# Nanobody mutations against a muconolactone isomerase domain protein

A glutamine projects from a helix of the target, a polar side chain between two isoleucines. It marks the site addressed here on a muconolactone isomerase domain-containing protein from Chloroflexota; the sequence shown may be one domain of that protein. The binder is a nanobody (VHH). All structures and outcomes here are computed by a model, and none is measured in an experiment.

Target sequence: MRMMLVIQFDPQHLEAMSALIPKEQEHIRELMSKGIVEAIYVSADRTVVWLIMKGESKEQLEQELSAFPLYPYMKTQFIPLV

Starting nanobody: QVQLQESGGGLVQAGGSLRLSCAASGRTDSIDAMGWFRQAPGKEREFVATVSRDGILTVYADFVKGRFTLSRDNAKNMVYLQMNSLKPEDTAVYYCGAANFLLDFIFGNDADYWGQGTQVTVSS

The predicted pose of the binder on its target:
């Protein structure tokens, strides 16, 4: 199944998030290598991030989301895709 | 330090194509991300696309909608932006940027290095 993950961050936490960027990038790279994340899009003003995710179930994808280093700073929504 | 030099801008009619190039030189060992931003008159600089050194992380702005393709030649320290189906709204100065991490482009840390920009003008 495929889902779109919509992510927004609170800009007041950008400094704290900056320390986690290396680990976050490594995690995303791993998920893309496994085919769990198929694509990444960003709004032109960089306030919204979209991930196209593929997995066996919504529950699996929610578990993958919770493992992102930046997860505590994310506001997220899953949208089903075909 | 790192120097970035853009080329390939110009004037093109709507529906046309251009290919932008960016050459990186200097101390490039720590640079993982190269990419493109653009700025139209009176507007803030906008993210266009970025790619990691290994090519696994490639991120496009939503407005691109498949019209632009970013590619990277690590042997030449080059990044290319192929722009197809150009619209008047794509008129802007296009800047090459480079950063230690790709996510620095995304989370409010701008690129660590910028080129001088190349003008793209799309006439109707």
């Amino acid at each position: 199944m495929r889902m779109m993950l919509v992510i927004q961050f609170d800009p007041q936490h950008l400094e704290a998030m900056s320390a986690l960027i290396p680990k976050e990038q490594e995690h995303i790279r791993e998920l893309m290598s496994k085919g769990i994340v198929e694509a990444i899009y960003v709004s032109a003003d960089r306030t919204v991030v979209w991930l196209i995710m593929k997995g066996e179930s919504k529950e699996q994808l929610e578990q993958e989301l919770s493992a992102f280093p930046l997860y505590p700073y994310m506001k997220t929504q899953f949208i089903p895709l075909v | 330090q790192v120097q970035l030099q853009e080329s390939g801008g110009g004037l093109v009619q709507a529906g046309g194509s251009l290919r932008l190039s960016c050459a990186a030189s200097g101390r490039t060992d720590s640079i993982d991300a190269m990419g493109w931003f653009r700025q139209a008159p009176g507007k803030e600089r906008e993210f266009v696309a970025t790619v990691s050194r290994d090519g696994i992380l490639t991120v496009y702005a939503d407005f691109v909608k498949g019209r632009f393709t970013l590619s990277r030649d690590n042997a030449k320290n080059m990044v290319y932006l192929q722009m197809n189906s150009l619209k008047p709204e794509d008129t802007a100065v296009y800047y090459c940027g480079a950063a230690n991490f790709l996510l620095d482009f995304i989370f409010g840390n701008d690129a660590d290095y910028w080129g001088q920009g190349t003008q793209v003008t799309v006439s109707s």

Numbering runs sequentially along each chain, without an antibody scheme. The nanobody's CDR2 and CDR3 loops lie against the helical stretch containing the target's Gln25 and Arg29. Its framework meets the strand bearing the target's Val42 and the loop bearing Arg46. Each mutation is made in the nanobody, on the best design so far, and is judged against that design.

## 1. p.Ile106Glu

With p.Ile106Glu in CDR3, the nanobody is predicted to bind much more weakly. Ile106 rests on the target's Val42, whereas the glutamate variant has no reliable pose. A charge pressed against valine would probably lose its water without gaining a partner. Ile106 stays.

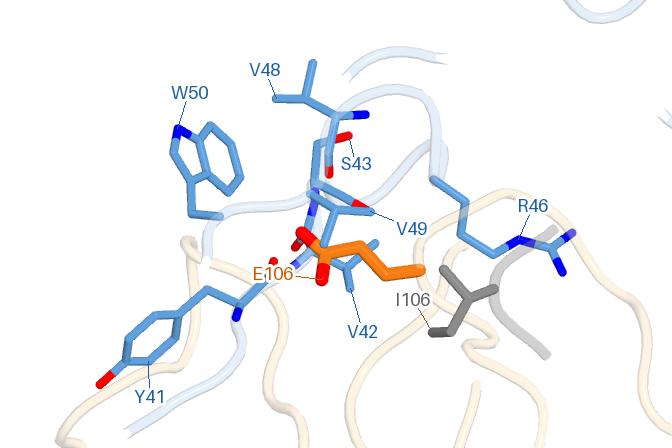
The mutation p.Ile106Glu is laid onto the earlier pose near target Val42, Ser43 and Arg46, with the old side chain gray, the new one orange and target residues blue. The close-ups each come from a single predicted structure, whose polar contacts are dashed; a bond that most other predictions lack is treated as absent in the text.

## 2. p.Phe107Pro

The CDR3 mutation p.Phe107Pro is expected to hurt badly. Phe107 sits in a hydrophobic cluster formed by the target's Phe9, Met17, Ile21 and Leu70. With proline, the model cannot place the nanobody with confidence. Proline likely fails to fill that space and may also distort the loop, so Phe107 is kept.

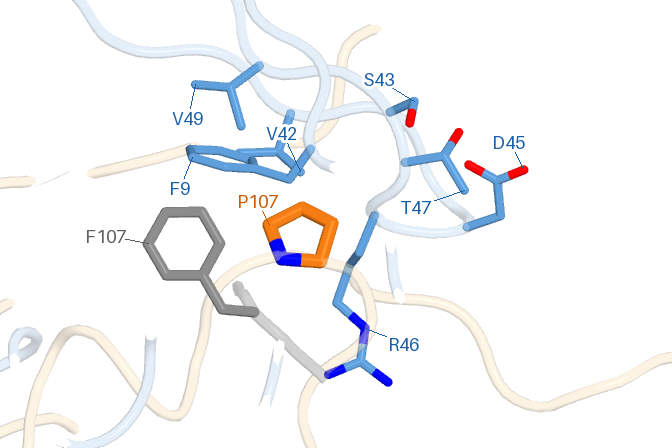
Here p.Phe107Pro is overlaid on the earlier pose, near target Phe9, Val42 and Arg46.

## 3. p.Leu102Ser

Far weaker binding is predicted for p.Leu102Ser, also in CDR3. Leu102 hydrogen-bonds to the target's Gln25 through its backbone, which serine could also do, yet no dependable pose emerges. The contacts do not explain this; perhaps the leucine side chain helps shape the loop. Leu102 remains.

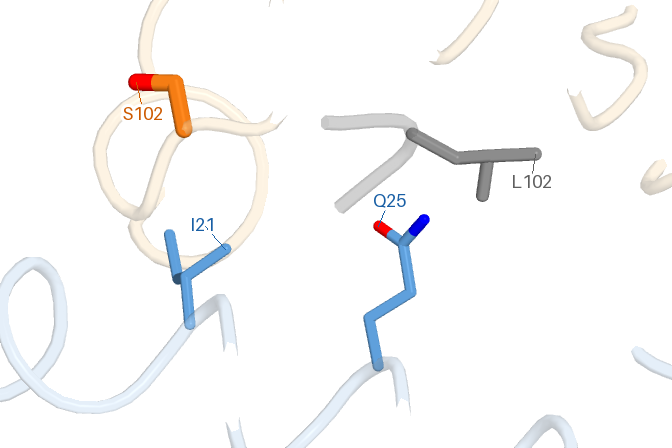
The mutation p.Leu102Ser is superimposed on the earlier pose beside target Ile21 and Gln25.

## 4. p.Leu57Ile

With p.Leu57Ile in CDR2, the nanobody is predicted to bind more tightly. Leucine lies against the target's Gln25, Ile28, Arg29 and Met32, and isoleucine keeps all of these except Gln25. No new contact accounts for the gain, though branching nearer the backbone may fit the helix surface better. Ile57 is carried forward.

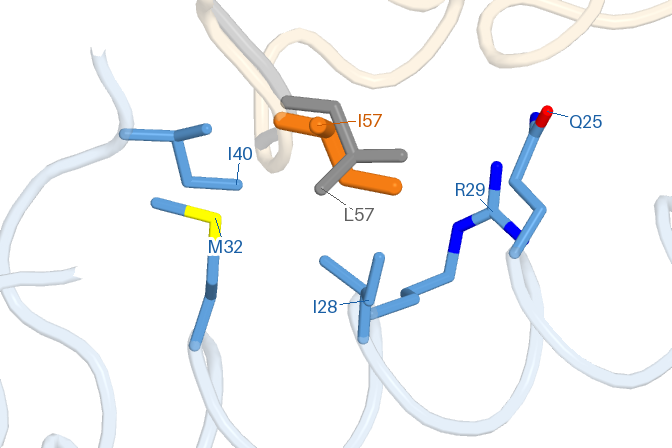
The mutation p.Leu57Ile is shown with target Gln25, Ile28, Arg29, Met32 and Ile40.

## 5. p.Leu102Phe

The mutation p.Leu102Phe is expected to hurt severely. Phenylalanine keeps the backbone hydrogen bond to the target's Gln25 and adds packing against Gln25 and Ile28. However, the nanobody's neighbouring Leu103 loses its own backbone bond to Gln25. The ring may gain its contacts by pushing the loop out of position. Leu102 is retained.

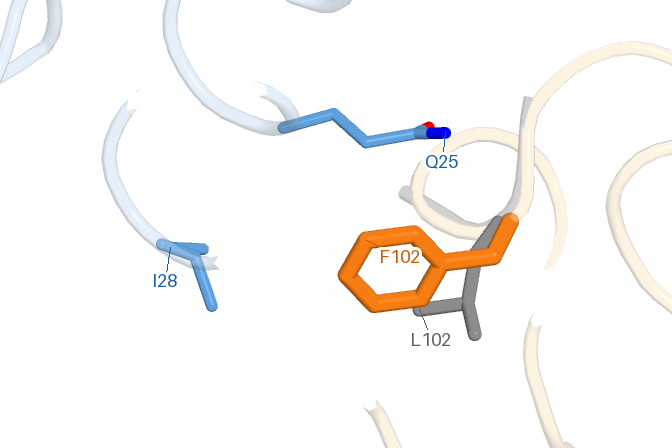
The mutation p.Leu102Phe appears beside target Gln25 and Ile28.

## 6. p.Asp32Asn

In CDR1, p.Asp32Asn gives a design predicted to bind far more weakly. Asp32 hydrogen-bonds to the target's Gln25 and forms a salt bridge with its Arg29, while the asparagine variant finds no convincing pose. The two side chains are nearly the same shape, which suggests that the negative charge matters. Asp32 stays.

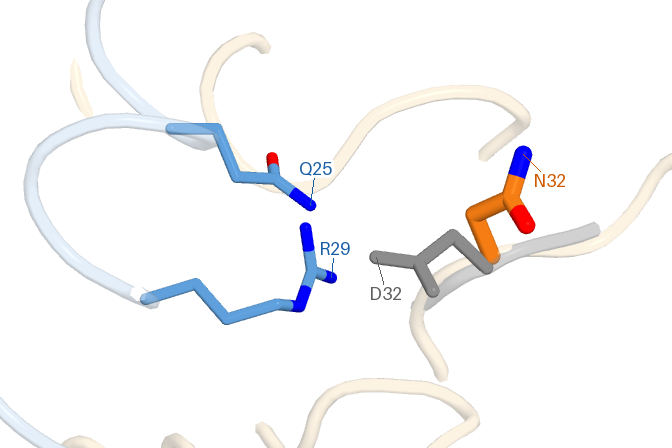
Here p.Asp32Asn is laid onto the earlier pose next to target Gln25 and Arg29.

## 7. p.Phe101Leu

The CDR3 mutation p.Phe101Leu is expected to help. Phenylalanine touches the target's Ile21, Pro22 and Gln25; leucine keeps Ile21 and Pro22 but leaves Gln25. A smaller side chain may cover the nonpolar patch without crowding the glutamine, although the contacts alone do not establish this. Leu101 joins Ile57 in the best design so far.

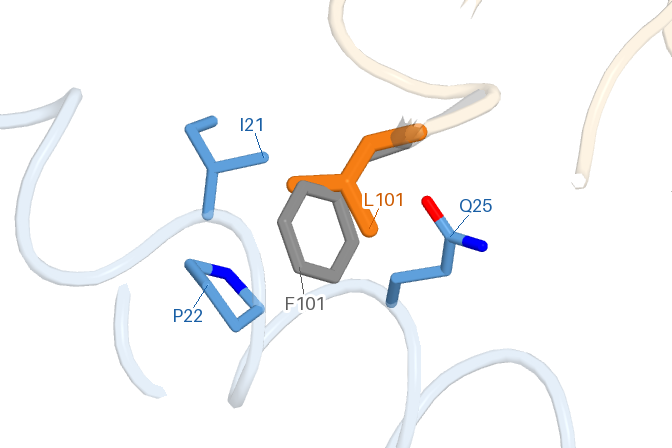
The mutation p.Phe101Leu is shown with target Ile21, Pro22 and Gln25.

## 8. p.Ile57Leu

Weaker binding is predicted for p.Ile57Leu, which restores the starting residue in CDR2. In this background, both side chains contact the target's Gln25, Ile28, Arg29 and Met32. The result agrees with design 4 and suggests a preference for isoleucine's shape rather than for a particular set of partners. Ile57 is kept.

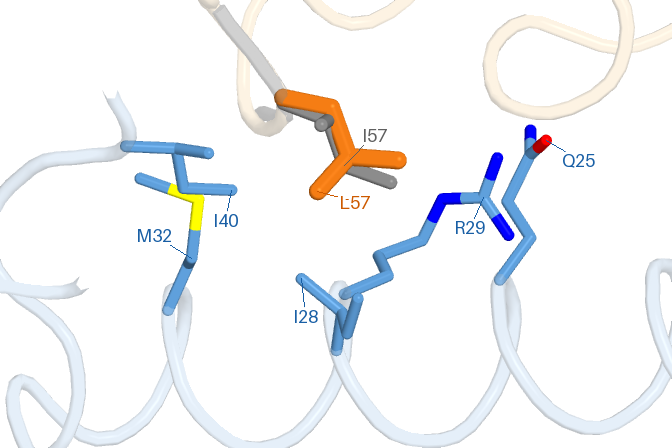
The mutation p.Ile57Leu is drawn against target Gln25, Ile28, Arg29, Met32 and Ile40.

## 9. p.Ile56Trp

With p.Ile56Trp in CDR2, the design is predicted to bind more weakly. Isoleucine rests on the target's Arg29 and Met32, and tryptophan extends that footprint to Ser33. The extra reach brings no predicted benefit, possibly because this end of the helix accommodates a bulky ring poorly. Ile56 remains.

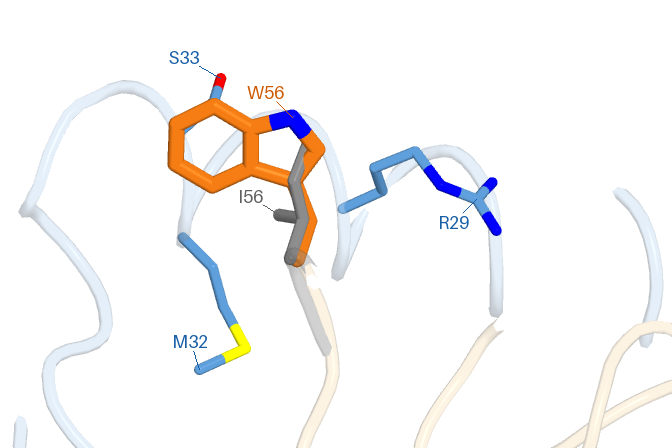
The mutation p.Ile56Trp appears with target Arg29, Met32 and Ser33.

## 10. p.Phe107Trp

The mutation p.Phe107Trp is expected to hurt. Tryptophan leaves the target's Phe9, Met17, Ile21 and Leu70 to lie against its Val42, Arg46 and Val49, hydrogen-bonding to the Arg46 backbone. The nanobody's Phe47 also loses its backbone bond to the target's Ala44. The larger ring probably does not fit phenylalanine's pocket, so Phe107 stays.

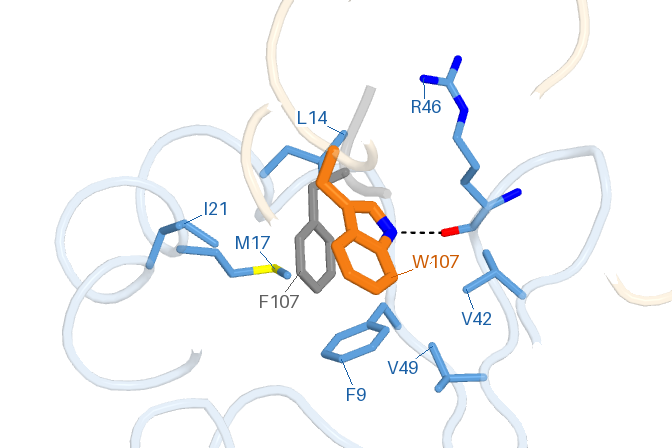
The mutation p.Phe107Trp is shown among target Phe9, Met17, Ile21, Val42, Arg46 and Val49.

## 11. p.Asp54Glu

The design carrying p.Asp54Glu in CDR2 is predicted to bind more weakly. Aspartate both packs against the target's Arg29 and forms a salt bridge with it, while glutamate keeps only the bridge. The backbone bond between nanobody Phe47 and target Ala44 also disappears. The charge is unchanged, so the longer side chain likely fits less snugly. Asp54 is retained.

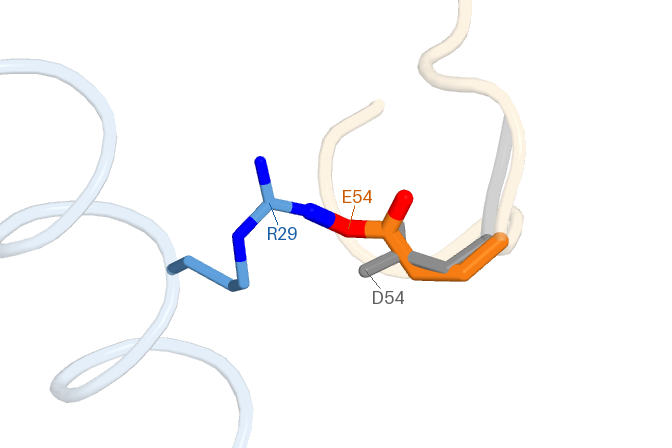
The mutation p.Asp54Glu is drawn beside target Arg29.

## 12. p.Asp110Tyr

Much weaker binding is predicted for p.Asp110Tyr in CDR3. Aspartate forms a salt bridge with the target's Arg46, whereas tyrosine makes no lasting contact with the target. Nanobody Phe47 again loses its bond to target Ala44. Giving up the ion pair with nothing in return is a plausible cause. Asp110 stays.

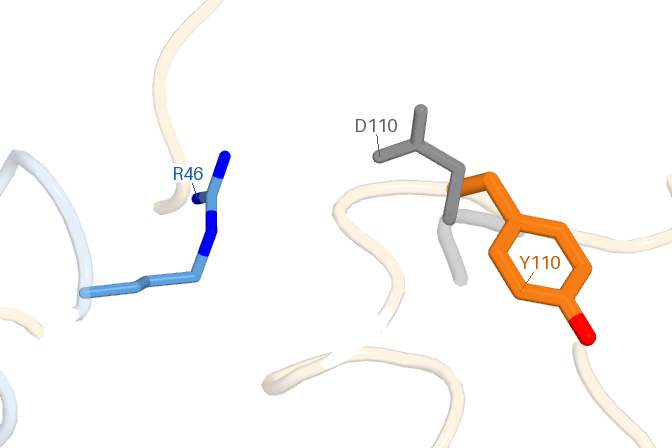
The mutation p.Asp110Tyr is shown with target Arg46.

## 13. p.Asp54Arg

The mutation p.Asp54Arg is expected to hurt greatly. It puts a positive charge where aspartate pairs with the target's Arg29, and the model finds no trustworthy pose. Repulsion is the likely reason. Taken with design 11, this suggests that the position needs a short acidic side chain, and Asp54 is kept.

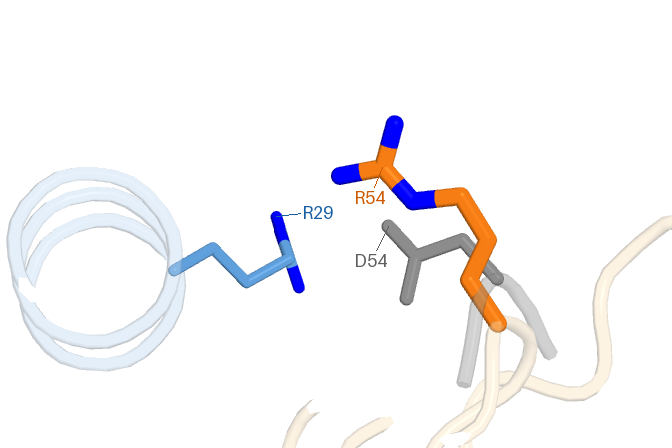
The mutation p.Asp54Arg appears near target Arg29.

## 14. p.Thr58Val

With p.Thr58Val in CDR2, predicted binding is essentially unchanged. Threonine and valine are similar in shape, and each only grazes the target's Met32 and Ile40. The hydroxyl therefore seems to contribute little to the interface. Thr58 remains.

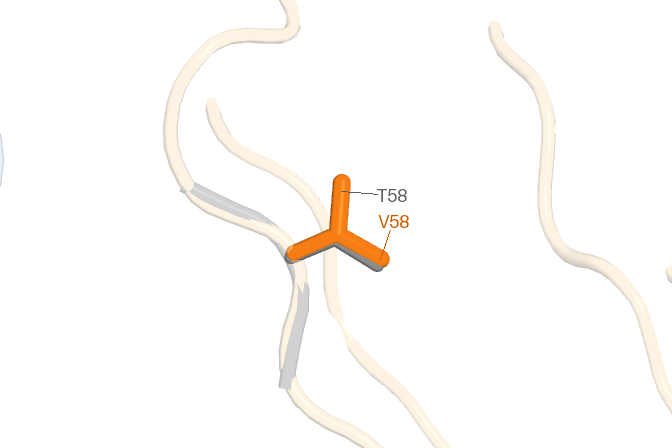
The mutation p.Thr58Val is shown with no target residue close enough to be drawn.

## 15. p.Leu102Gln

The design with p.Leu102Gln is predicted to bind far more weakly. Leucine's backbone bonds to the target's Gln25, but the glutamine variant has no credible pose. Small polar, longer polar and aromatic replacements all fare poorly here. A medium-sized aliphatic side chain may be what holds this backbone in place, so Leu102 stays.

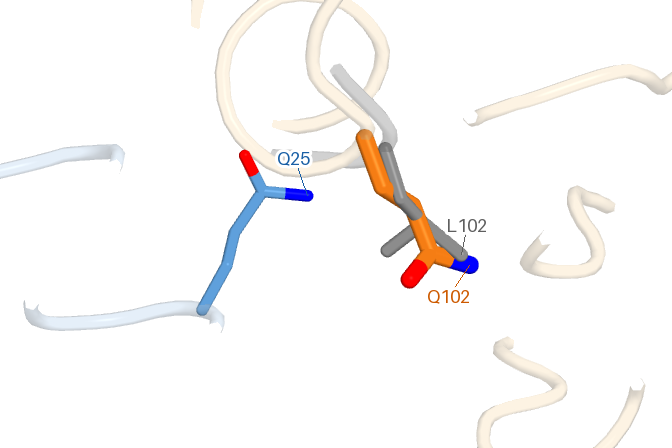
The mutation p.Leu102Gln is drawn near target Gln25.

## 16. p.Leu103His

In CDR3, p.Leu103His is expected to hurt heavily. Leucine nestles among the target's Ile21, Glu24, Gln25 and Ile28, with a backbone hydrogen bond to Gln25. Histidine retains only the Ile21 contact. The nanobody's Asp32 also loses Gln25, and its Glu46 and Phe47 lose the target's Ala44. The flat, polar ring appears to unsettle the wider interface. Leu103 is kept.

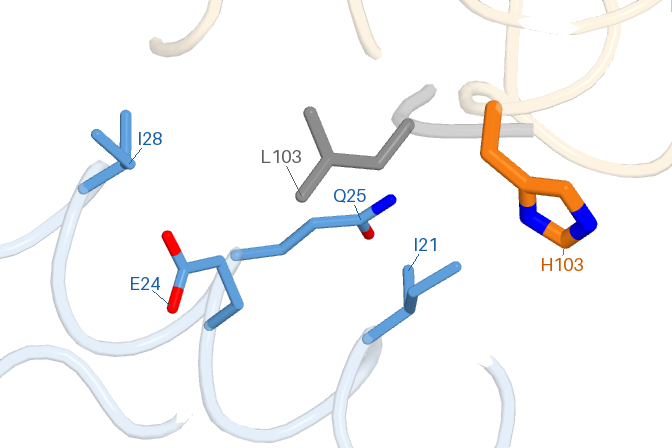
The mutation p.Leu103His is shown with target Ile21, Glu24, Gln25 and Ile28.

## 17. p.Asp32Asn

Tried now with Leu101 present, p.Asp32Asn is again predicted to bind much more weakly. Aspartate still engages the target's Gln25 and Arg29, and asparagine again yields no reliable pose. The repeat supports the inference that a neutral amide cannot replace the carboxylate. Asp32 remains.

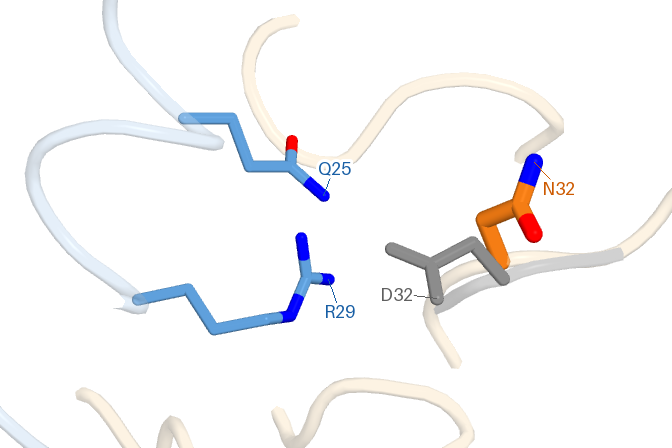
Here p.Asp32Asn is overlaid on the earlier pose beside target Gln25 and Arg29.

## 18. p.Gly108Trp

Tighter binding is predicted for p.Gly108Trp in CDR3. Glycine only brushes the target's Arg46, while tryptophan reaches its Leu14. The nanobody's Ile106 gains a backbone hydrogen bond to Arg46, and its Asn109 now lies against that arginine. In exchange, framework Phe37 loses target Arg46, and framework Glu46 and Phe47 lose target Ala44. The added hydrophobic cover and new loop contacts seem to outweigh those losses. Trp108 is carried forward.

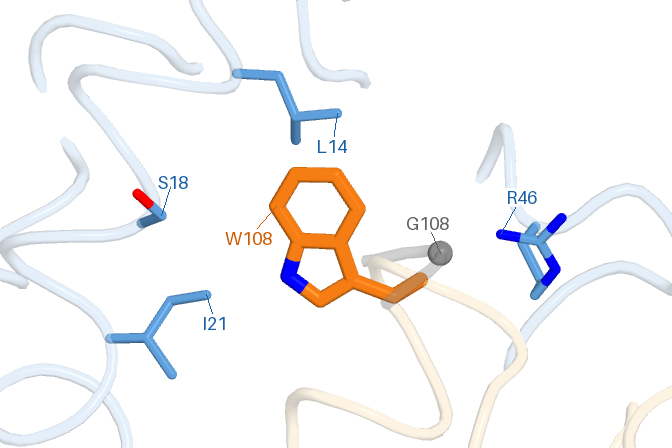
The mutation p.Gly108Trp appears with target Leu14, Ser18, Ile21 and Arg46.

## 19. p.Ile56Val

The mutation p.Ile56Val is expected to make little difference. In this background, isoleucine and valine both contact the target's Arg29, Met32 and Ser33. Unlike tryptophan, valine keeps a compact, branched shape, which appears to be enough. Ile56 stays.

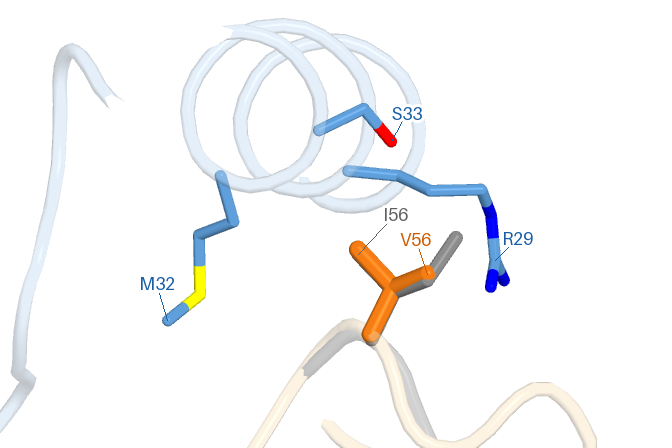
The mutation p.Ile56Val is shown with target Arg29, Met32 and Ser33.

## The resulting nanobody

Design 18 is the best overall, combining p.Leu57Ile, p.Phe101Leu and p.Gly108Trp. It is predicted to bind far more tightly than the starting nanobody, and its interface is modelled with confidence.

Final sequence: QVQLQESGGGLVQAGGSLRLSCAASGRTDSIDAMGWFRQAPGKEREFVATVSRDGIITVYADFVKGRFTLSRDNAKNMVYLQMNSLKPEDTAVYYCGAANLLLDFIFWNDADYWGQGTQVTVSS

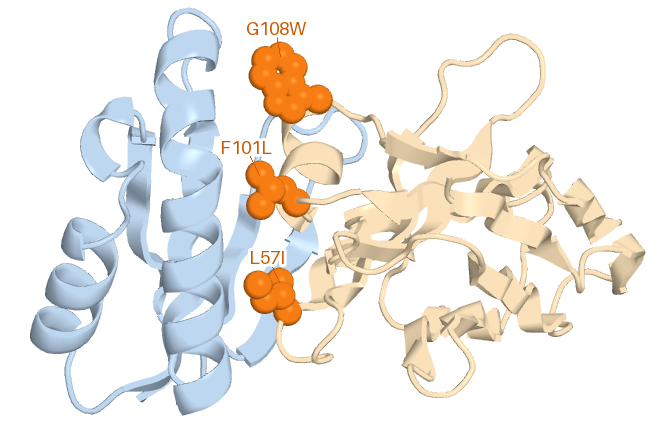
The whole final complex is shown with the target pale blue, the nanobody pale orange and the side chains that differ from the start as orange spheres.

## What this target wants from a binder

The predictions favor short acidic side chains at nanobody positions 32 and 54, both paired with the target's Arg29. They also favor a CDR3 that offers its backbone to the target's Gln25, with leucines at 102 and 103. Along the same helical stretch, the nanobody does better in the models with Ile57 and Leu101, and either isoleucine or valine serves at 56.

For the target's hydrophobic patch around Phe9, Leu14, Met17, Ile21 and Leu70, the predictions favor phenylalanine at nanobody position 107 and tryptophan at 108. The nanobody's Ile106 covers the target's Val42, while its framework Tyr60 and Asp62 make backbone bonds to that strand. Aspartate is favored over tyrosine at nanobody position 110, although its salt bridge to the target's Arg46 is not among the final contacts.

In the binder, the predictions argue against neutralizing Asp32, lengthening Asp54 or reversing its charge, and placing polar side chains at 102, 103 or 106. They also disfavor proline at 107 and larger rings at 56, 102 or 107. Added bulk is expected to help only at 108, where it replaces a glycine and reaches nonpolar surface on the target.